# Fitting a nanobody to a MIP18 family-like domain

The target was a MIP18 family-like domain-containing protein, possibly one domain of a longer chain, and the binder was a 122-residue nanobody.

Target sequence: MITTEEIKNKLKEVVDPELGVNIVDLGLVYEIREDKGNINILMTLTTPGCPMAAGFTQEVERKIRQIKGVKKVRVDLTFDPPWTPDKMSKEARKKLGWRT

Starting nanobody: QVQLQESGGGLVQAGDSLRLSCTTSGSTFGLNYLGWFRQAPGEEREFGASIIADRILLYADSVKGRFTISRDNAKNTVYLQMNSLKAEDTAVYYCAARRLGPYSDDDGPYYWGQGTQVTVSS

Predicted starting complex, target first:
């Protein structure tokens, strides 16, 4: 059985190379659905029209397919609601704001 | 290495506006974090605002809504527009820059300017 925690841990392997922060900590993952090995990820990007958009969704799909028992993977992008920095984890905000 | 030079500080009255400027020079390739910090007398240096990868703007709660960070890449300059200034904004303001890597231990050091004094009288 594939858990939401297992999916989330796999998504943490996808990193924005300019920021050095994974997409879960950036708050880019809006929704995770799992049903009998069928995985749906709803996510966003920090900037609409990002030229790396296809690369990010393909990497997410590739990482999720590595989980044993996955049958189908669908990754959808949305910009509604738009991403804001408030969606980042406290740890990501500390890294990008001020860290000691 | 990287050199940072602040300007635009001064003495103003509460409610006034100021714009600080910070020019970067030297080995600037890969600088993707630029920010403003401030230090009041007897206090530790505190975060004010940052612009990261030219697209993520972060602000300390104490300045959010009053301060705006921006960058002009053609001039190698980052700005801090400070509106509705208060006496508690009195501090030395420091420009900061660094290179953030894809992993935390790949981050470069902070580079700091010498600071510019902002004094807000009531």
């Amino acid at each position: 059985m594939i858990t939401t925690e297992e999916i989330k841990n796999k998504l943490k392997e996808v990193v924005d190379p300019e920021l050095g922060v994974n997409i879960v900590d950036l708050g880019l993952v809006y929704e995770i659905r799992e049903d009998k090995g069928n995985i749906n990820i709803l996510m966003t990007l920090t900037t609409p029209g990002c030229p790396m958009a296809a690369g990010f969704t393909q990497e997410v799909e590739r990482k999720i397919r590595q989980i044993k028992g996955v049958k189908k993977v669908r990754v959808d992008l949305t910009f509604d609601p738009p991403w804001t920095p408030d969606k980042m984890s406290k740890e990501a905000r500390k890294k990008l704001g001020w860290r000691t | 290495q990287v050199q940072l030079q602040e300007s635009g500080g001064g003495l103003v009255q509460a409610g006034d506006s100021l714009r600080l400027s910070c020019t970067t020079s030297g080995s600037t390739f890969g600088l993707n974090y630029l920010g403003w910090f401030r230090q009041a007398p007897g206090e530790e240096r505190e975060f004010g605002a940052s612009i990261i990868a030219d697209r993520i703007l972060l602000y300390a709660d104490s300045v959010k809504g009053r301060f705006t960070i921006s960058r002009d890449n053609a001039k190698n300059t980052v700005y801090l527009q400070m509106n509705s200034l208060k006496a508690e904004d009195t501090a030395v303001y420091y420009c900061a820059a660094r290179r953030l890597g894809p992993y935390s231990d790949d981050d470069g050091p902070y580079y700091w300017g010498q600071g510019t004094q902002v004094t807000v009288s009531s």

The site on the target included a loop from V15 to G20, with acidic D16 and E18 beside nonpolar P17 and L19. Nearby lay T46, T47, W83, P85 and M88, along with helical K95 and L96 and a tail running through G97, W98 and R99. Numbering is sequential along each chain, not by an antibody scheme.

Every structure and outcome here reflects a prediction model's view of the interface, with nothing measured in a lab. Each candidate was built on the reference, the leading design at that point, and compared with it.

## 1. R98->S / G101->A

In the nanobody's CDR3, R98 sat near the like charge of target R99, while G101 grazed target P17, L19, G20 and K95. The pair of replacements was predicted to be deleterious.

S98 made no lasting contact and A101 only brushed P17. Binder P109 gained contact with target W98, but binder N32 and S50 lost their hydrogen bonds to the target backbone. Those losses may have outweighed any relief of charge repulsion.

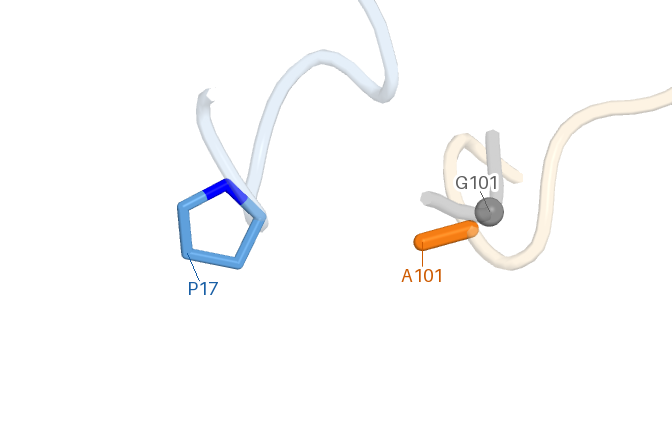
G101->A beside target P17, with the old side chain in gray, the new one in orange and target residues in blue. Only one of the repeated predictions is pictured each time, with dashes for its possible hydrogen bonds; some don't hold up in repeat predictions, and the text doesn't count them.

## 2. L58->Y / P102->V

Binder L58, in CDR2, rested against target P85, M88 and L96, and P102, in CDR3, skimmed target V15, P17 and G20. By the model, this candidate was far less likely to bind.

It could not be placed reliably on the target. Tyrosine may have been a poor fit for the nonpolar patch, though the valine could also have contributed.

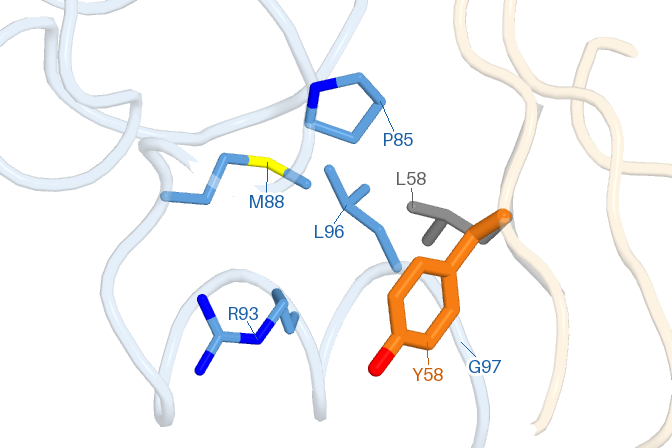
L58->Y laid onto the earlier design's pose, near target P85, M88 and L96.

## 3. R55->M

R55, in the binder's CDR2, formed salt bridges with target D16 and E18 and a hydrogen bond with T46. Methionine here was predicted to be very harmful.

No dependable pose emerged. Methionine keeps much of arginine's length but lacks its charge and hydrogen-bond donors, which suggests that those features anchored the nanobody at the acidic loop.

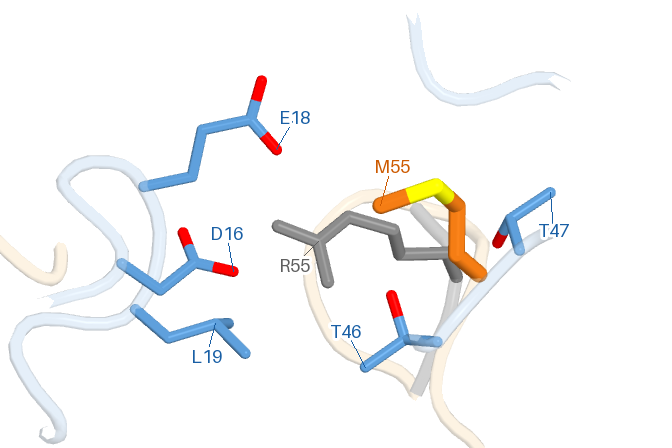
R55->M among target D16, E18 and T46.

## 4. A53->L

The small CDR2 residue A53 lay against target E18. With leucine there, the nanobody was less likely to bind, by the model.

L53 reached both E18 and L19, and binder S104 met target K95. However, binder N32 and S50 lost their hydrogen bonds, and framework F47 left target G97. The extra bulk probably nudged neighboring residues out of position.

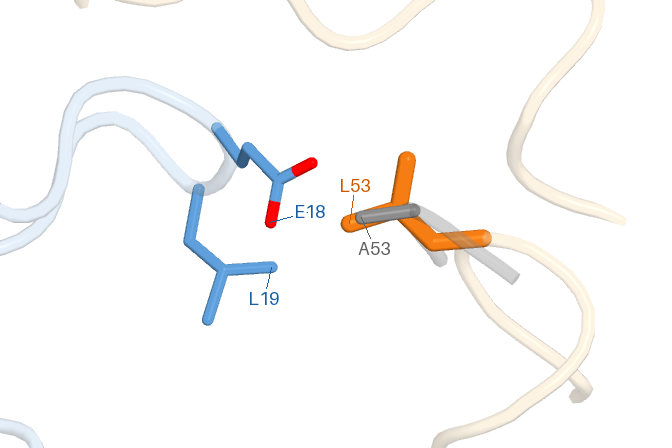
A53->L next to target E18 and L19.

## 5. R55->D / L58->Q

Binder R55 paired with target D16, E18 and T46, while L58 covered target P85, M88 and L96. The prediction for replacing both was strongly deleterious.

The model found no convincing arrangement. Aspartate would be expected to repel the acidic loop, and glutamine would bring a polar amide to a greasy surface. Given candidate 3, losing the arginine might have been enough on its own.

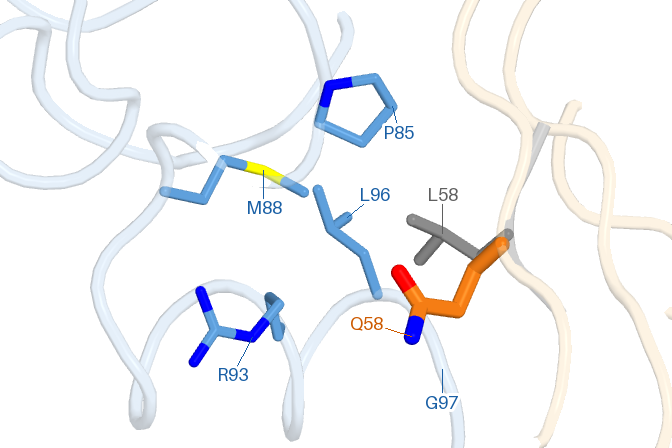
L58->Q laid onto the earlier design's pose, near target P85, M88 and L96.

## 6. D106->P

D106, in the binder's CDR3, had no consistent contact with the target. Proline was predicted to be beneficial, and this candidate became the reference.

P106 leaned against target K95. Binder L58 traded target L96 for W98, and S50 lost its hydrogen bond. Proline may have stiffened CDR3 while offering a nonpolar surface to the lysine's hydrocarbon stem.

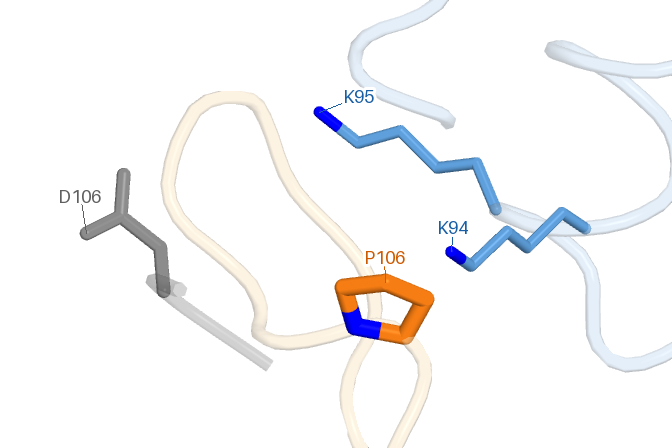
D106->P near target K94 and K95, with the old binder laid onto the new pose.

## 7. L58->I

Binder L58 now touched target P85 and W98. Its isomer, isoleucine, was predicted to be harmful.

I58 kept P85 but lost W98. Isoleucine is similarly hydrophobic but branches closer to the backbone, so shape seemed to matter here.

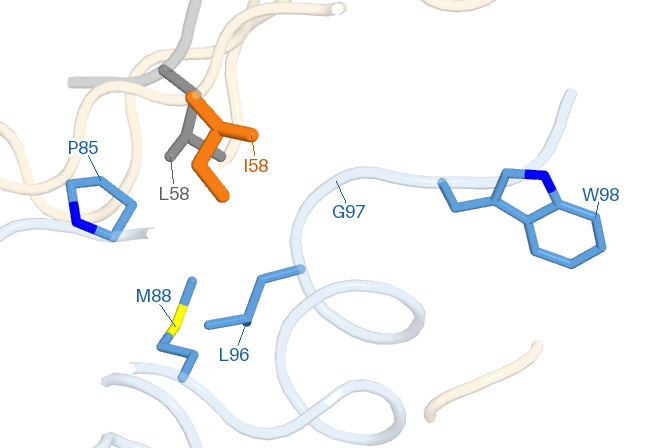
L58->I near target P85, M88, L96 and W98.

## 8. Y110->W

Late in the binder's CDR3, Y110 made only glancing contact with target G97. The tryptophan version was less likely to bind, by the model.

W110 grazed G97 just as tyrosine had, so the contacts left this result unexplained.

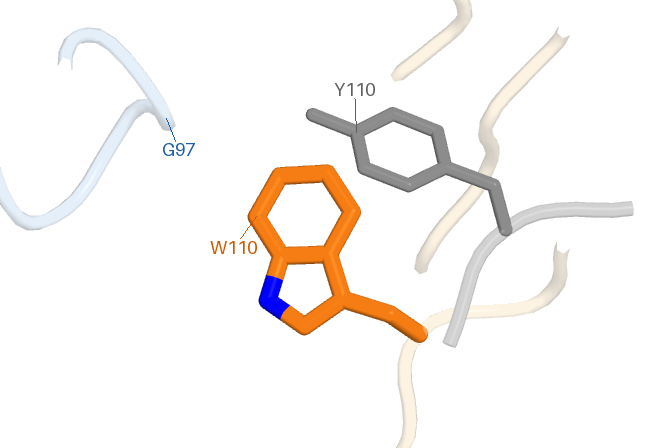
Y110->W beside target G97.

## 9. A53->L

Binder A53 still sat against target E18, and leucine was tried again, now with P106 present. It was predicted to be deleterious.

L53 again added L19, and binder Y33 gained packing and a hydrogen bond at target L96. But binder N32 lost its bond to the E18 backbone, as in candidate 4, and R55 lost its salt bridge to D16. The repeat pointed to crowding beside the acidic loop.

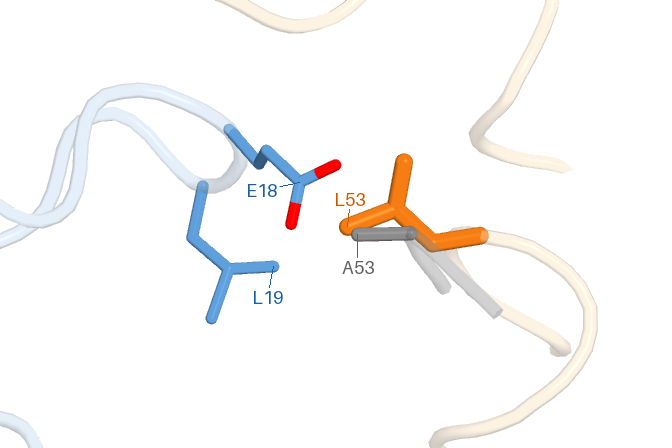
A53->L in the P106 design, next to target E18 and L19.

## 10. I56->N / P102->N

In the binder's CDR2, I56 nestled among target L19, T46 and W83, while P102 brushed target P17 and G20. Together, the asparagines were predicted to be harmful.

The nanobody adopted a different pose. N56 touched target L42 and hydrogen-bonded to T78 and the D80 backbone, while N102 found no regular partner. Removing isoleucine's nonpolar contacts plausibly unsettled the original pose, although neither replacement was tested alone.

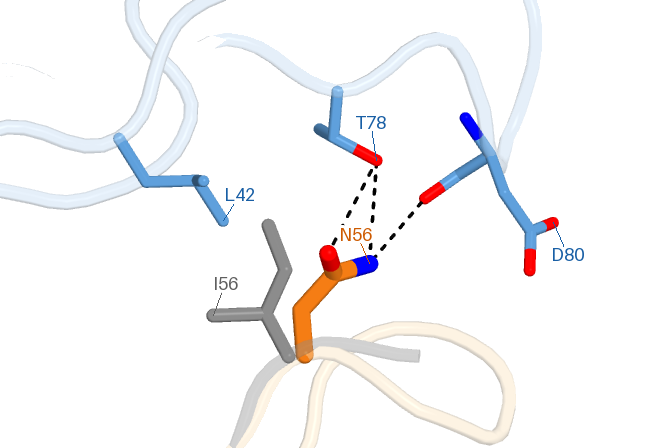
I56->N near target L42, T78 and D80, with the old binder laid onto the new pose.

## 11. P102->R / S104->T

Binder P102 lightly touched target P17 and G20, and its CDR3 neighbor S104 had no persistent contact. The model rated this candidate more likely to bind, so it took over as the reference.

R102 lay against target P17 and formed a hydrogen bond with it, backbone to backbone. T104 still had no stable partner. Replacing proline may have let the loop settle closer, but an indirect contribution from threonine remained possible.

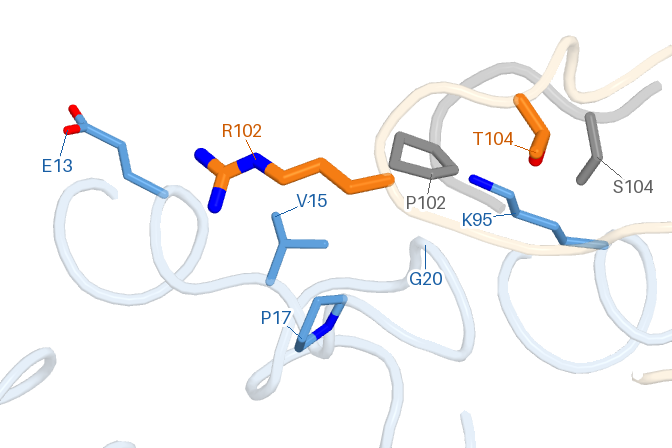
P102->R / S104->T near target V15, P17, G20 and K95.

## 12. Y33->W / R102->A

Binder Y33, in CDR1, by now only skimmed target L96 and G97, while R102 had its packing and backbone bond with target P17. These replacements were predicted to be helpful, and both passed into the new reference.

W33 hydrogen-bonded to the L96 backbone, presumably through its indole NH. A102 preserved the interactions with P17, suggesting that they did not need arginine's length or charge. The gain belonged to the pair, since neither was tried separately.

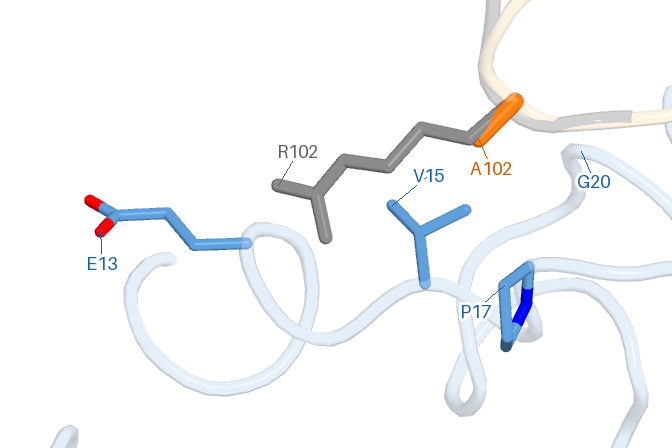
R102->A near target V15, P17 and G20.

## 13. G101->S / A102->Y

In this reference, binder G101 and A102 made backbone-to-backbone hydrogen bonds with target E18 and P17, respectively. Serine and tyrosine left the nanobody less likely to bind, by the model.

Both bonds disappeared. S101 grazed target L19 and G20, and Y102 rested on V15. The close approach may have needed glycine's small size or flexibility, or the tyrosine may have displaced the loop.

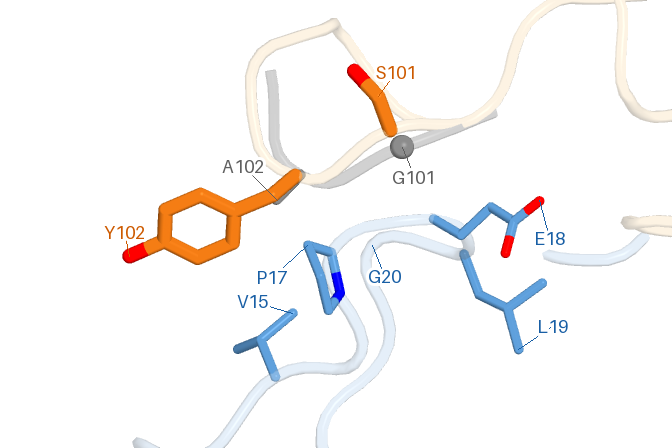
G101->S / A102->Y along target V15, P17, E18, L19 and G20.

## 14. L100->F / A102->G

The binder's CDR3 residue L100 sat against target L19, with A102 against target P17. This combination was predicted to be highly deleterious.

F100 contacted target K95 and L96 instead, and G102 only brushed P17 and E18, without the backbone bond. Binder Y59 also lost its backbone hydrogen bond to target W98. A larger ring and a more flexible backbone could each have drawn CDR3 away from the acidic loop.

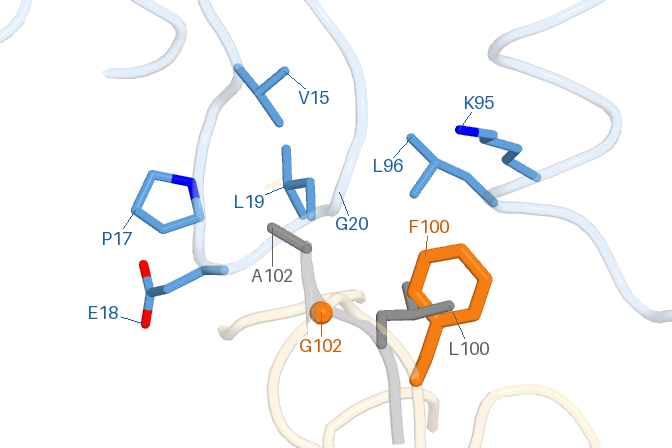
L100->F / A102->G near target P17, E18, L19, K95 and L96.

## 15. L100->D / G101->Q

Binder L100 covered target L19, and G101 bonded to the backbone of target E18. With aspartate and glutamine, the nanobody was much less likely to bind, by the model.

Its placement became uncertain. Aspartate would put a negative charge against a leucine and near acidic residues, while glutamine would add bulk where the backbones met. Either could have caused the drop.

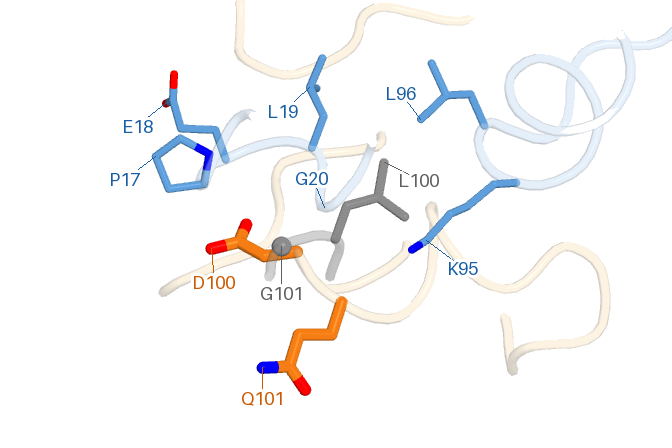
L100->D / G101->Q laid onto the earlier design's pose, near target P17, E18, L19 and G20.

## 16. A53->K / Y59->V

Binder A53 touched target E18, and Y59, in CDR2, made a backbone hydrogen bond to target W98. The predicted effect was severely harmful.

K53 formed a salt bridge with E18, and binder W33, R55 and L58 picked up target G97, T47 and M88, respectively. Yet R55 lost D16, and V59 had no lasting contact. The new charge pair apparently could not offset crowding at position 53, the lost bond at 59, or both.

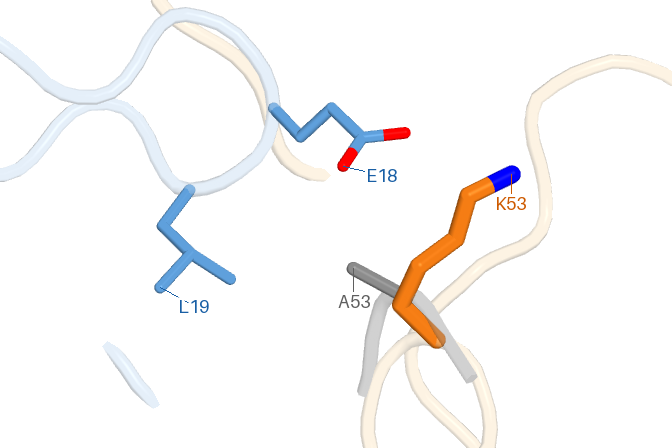
A53->K next to target E18 and L19.

## 17. Y59->G

This replacement changed only binder Y59, with its backbone bond to target W98. Glycine was predicted to be strongly deleterious.

G59 made no sustained contact. Both glycine and the earlier valine can form backbone hydrogen bonds, so the tyrosine side chain may have held this stretch of chain in position.

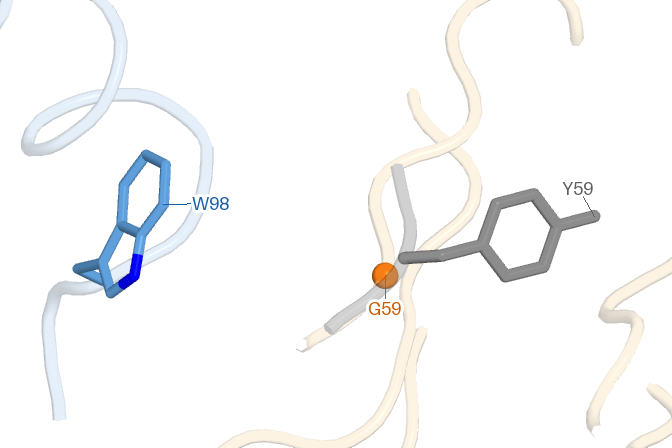
Y59->G beside target W98.

## What this target wants

The best design overall was candidate 12, carrying Y33->W / P102->A / S104->T / D106->P relative to the start. By the model, it was far more likely to bind than the starting nanobody, although confidence in its interface was only moderate.

Final nanobody: QVQLQESGGGLVQAGDSLRLSCTTSGSTFGLNWLGWFRQAPGEEREFGASIIADRILLYADSVKGRFTISRDNAKNTVYLQMNSLKAEDTAVYYCAARRLGAYTDPDGPYYWGQGTQVTVSS

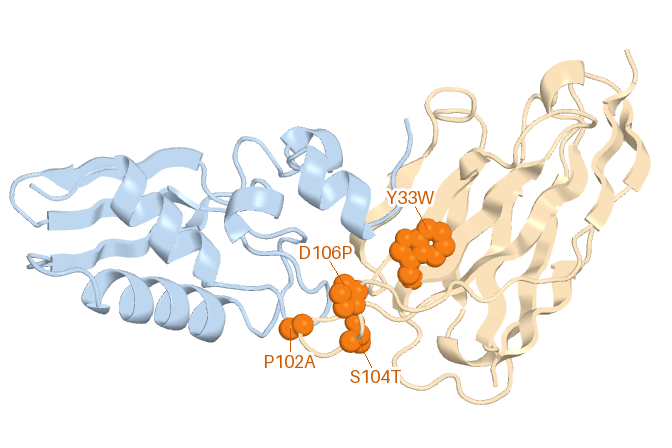
The final complex, with the target in pale blue, the nanobody in pale orange and side chains that differ from the start as orange spheres.

At the target's acidic loop, the predictions favored arginine at binder position 55, reaching D16, E18 and T46. They also favored a small alanine at 53, which appeared to leave room for binder N32 to bond to the E18 backbone. In CDR3, the preferred pattern was leucine at 100 against target L19, then glycine at 101 and alanine at 102 (where arginine also served), pairing with the E18 and P17 backbone. That preference came entirely from paired replacements. Proline at 106 was predicted to help on its own, though its K95 contact was not among the final design's main interactions.

Across the rest of the site, the predictions favored nonpolar shapes that fit: binder I56 against target L19, T46 and W83, and binder L58 against target P85 and W98. Binder Y59 and F47 also engaged W98, while binder W33 and I52 met target L96, though F47 and I52 were never varied.

The predictions argued against removing the charge at binder position 55, enlarging 53, replacing Y59 or putting tryptophan at 110. Less directly, they disfavored polar side chains at 56, 58 and 100, and anything larger than glycine at 101. Extra contacts rarely improved the predicted binding when they came at the cost of existing salt bridges or backbone hydrogen bonds.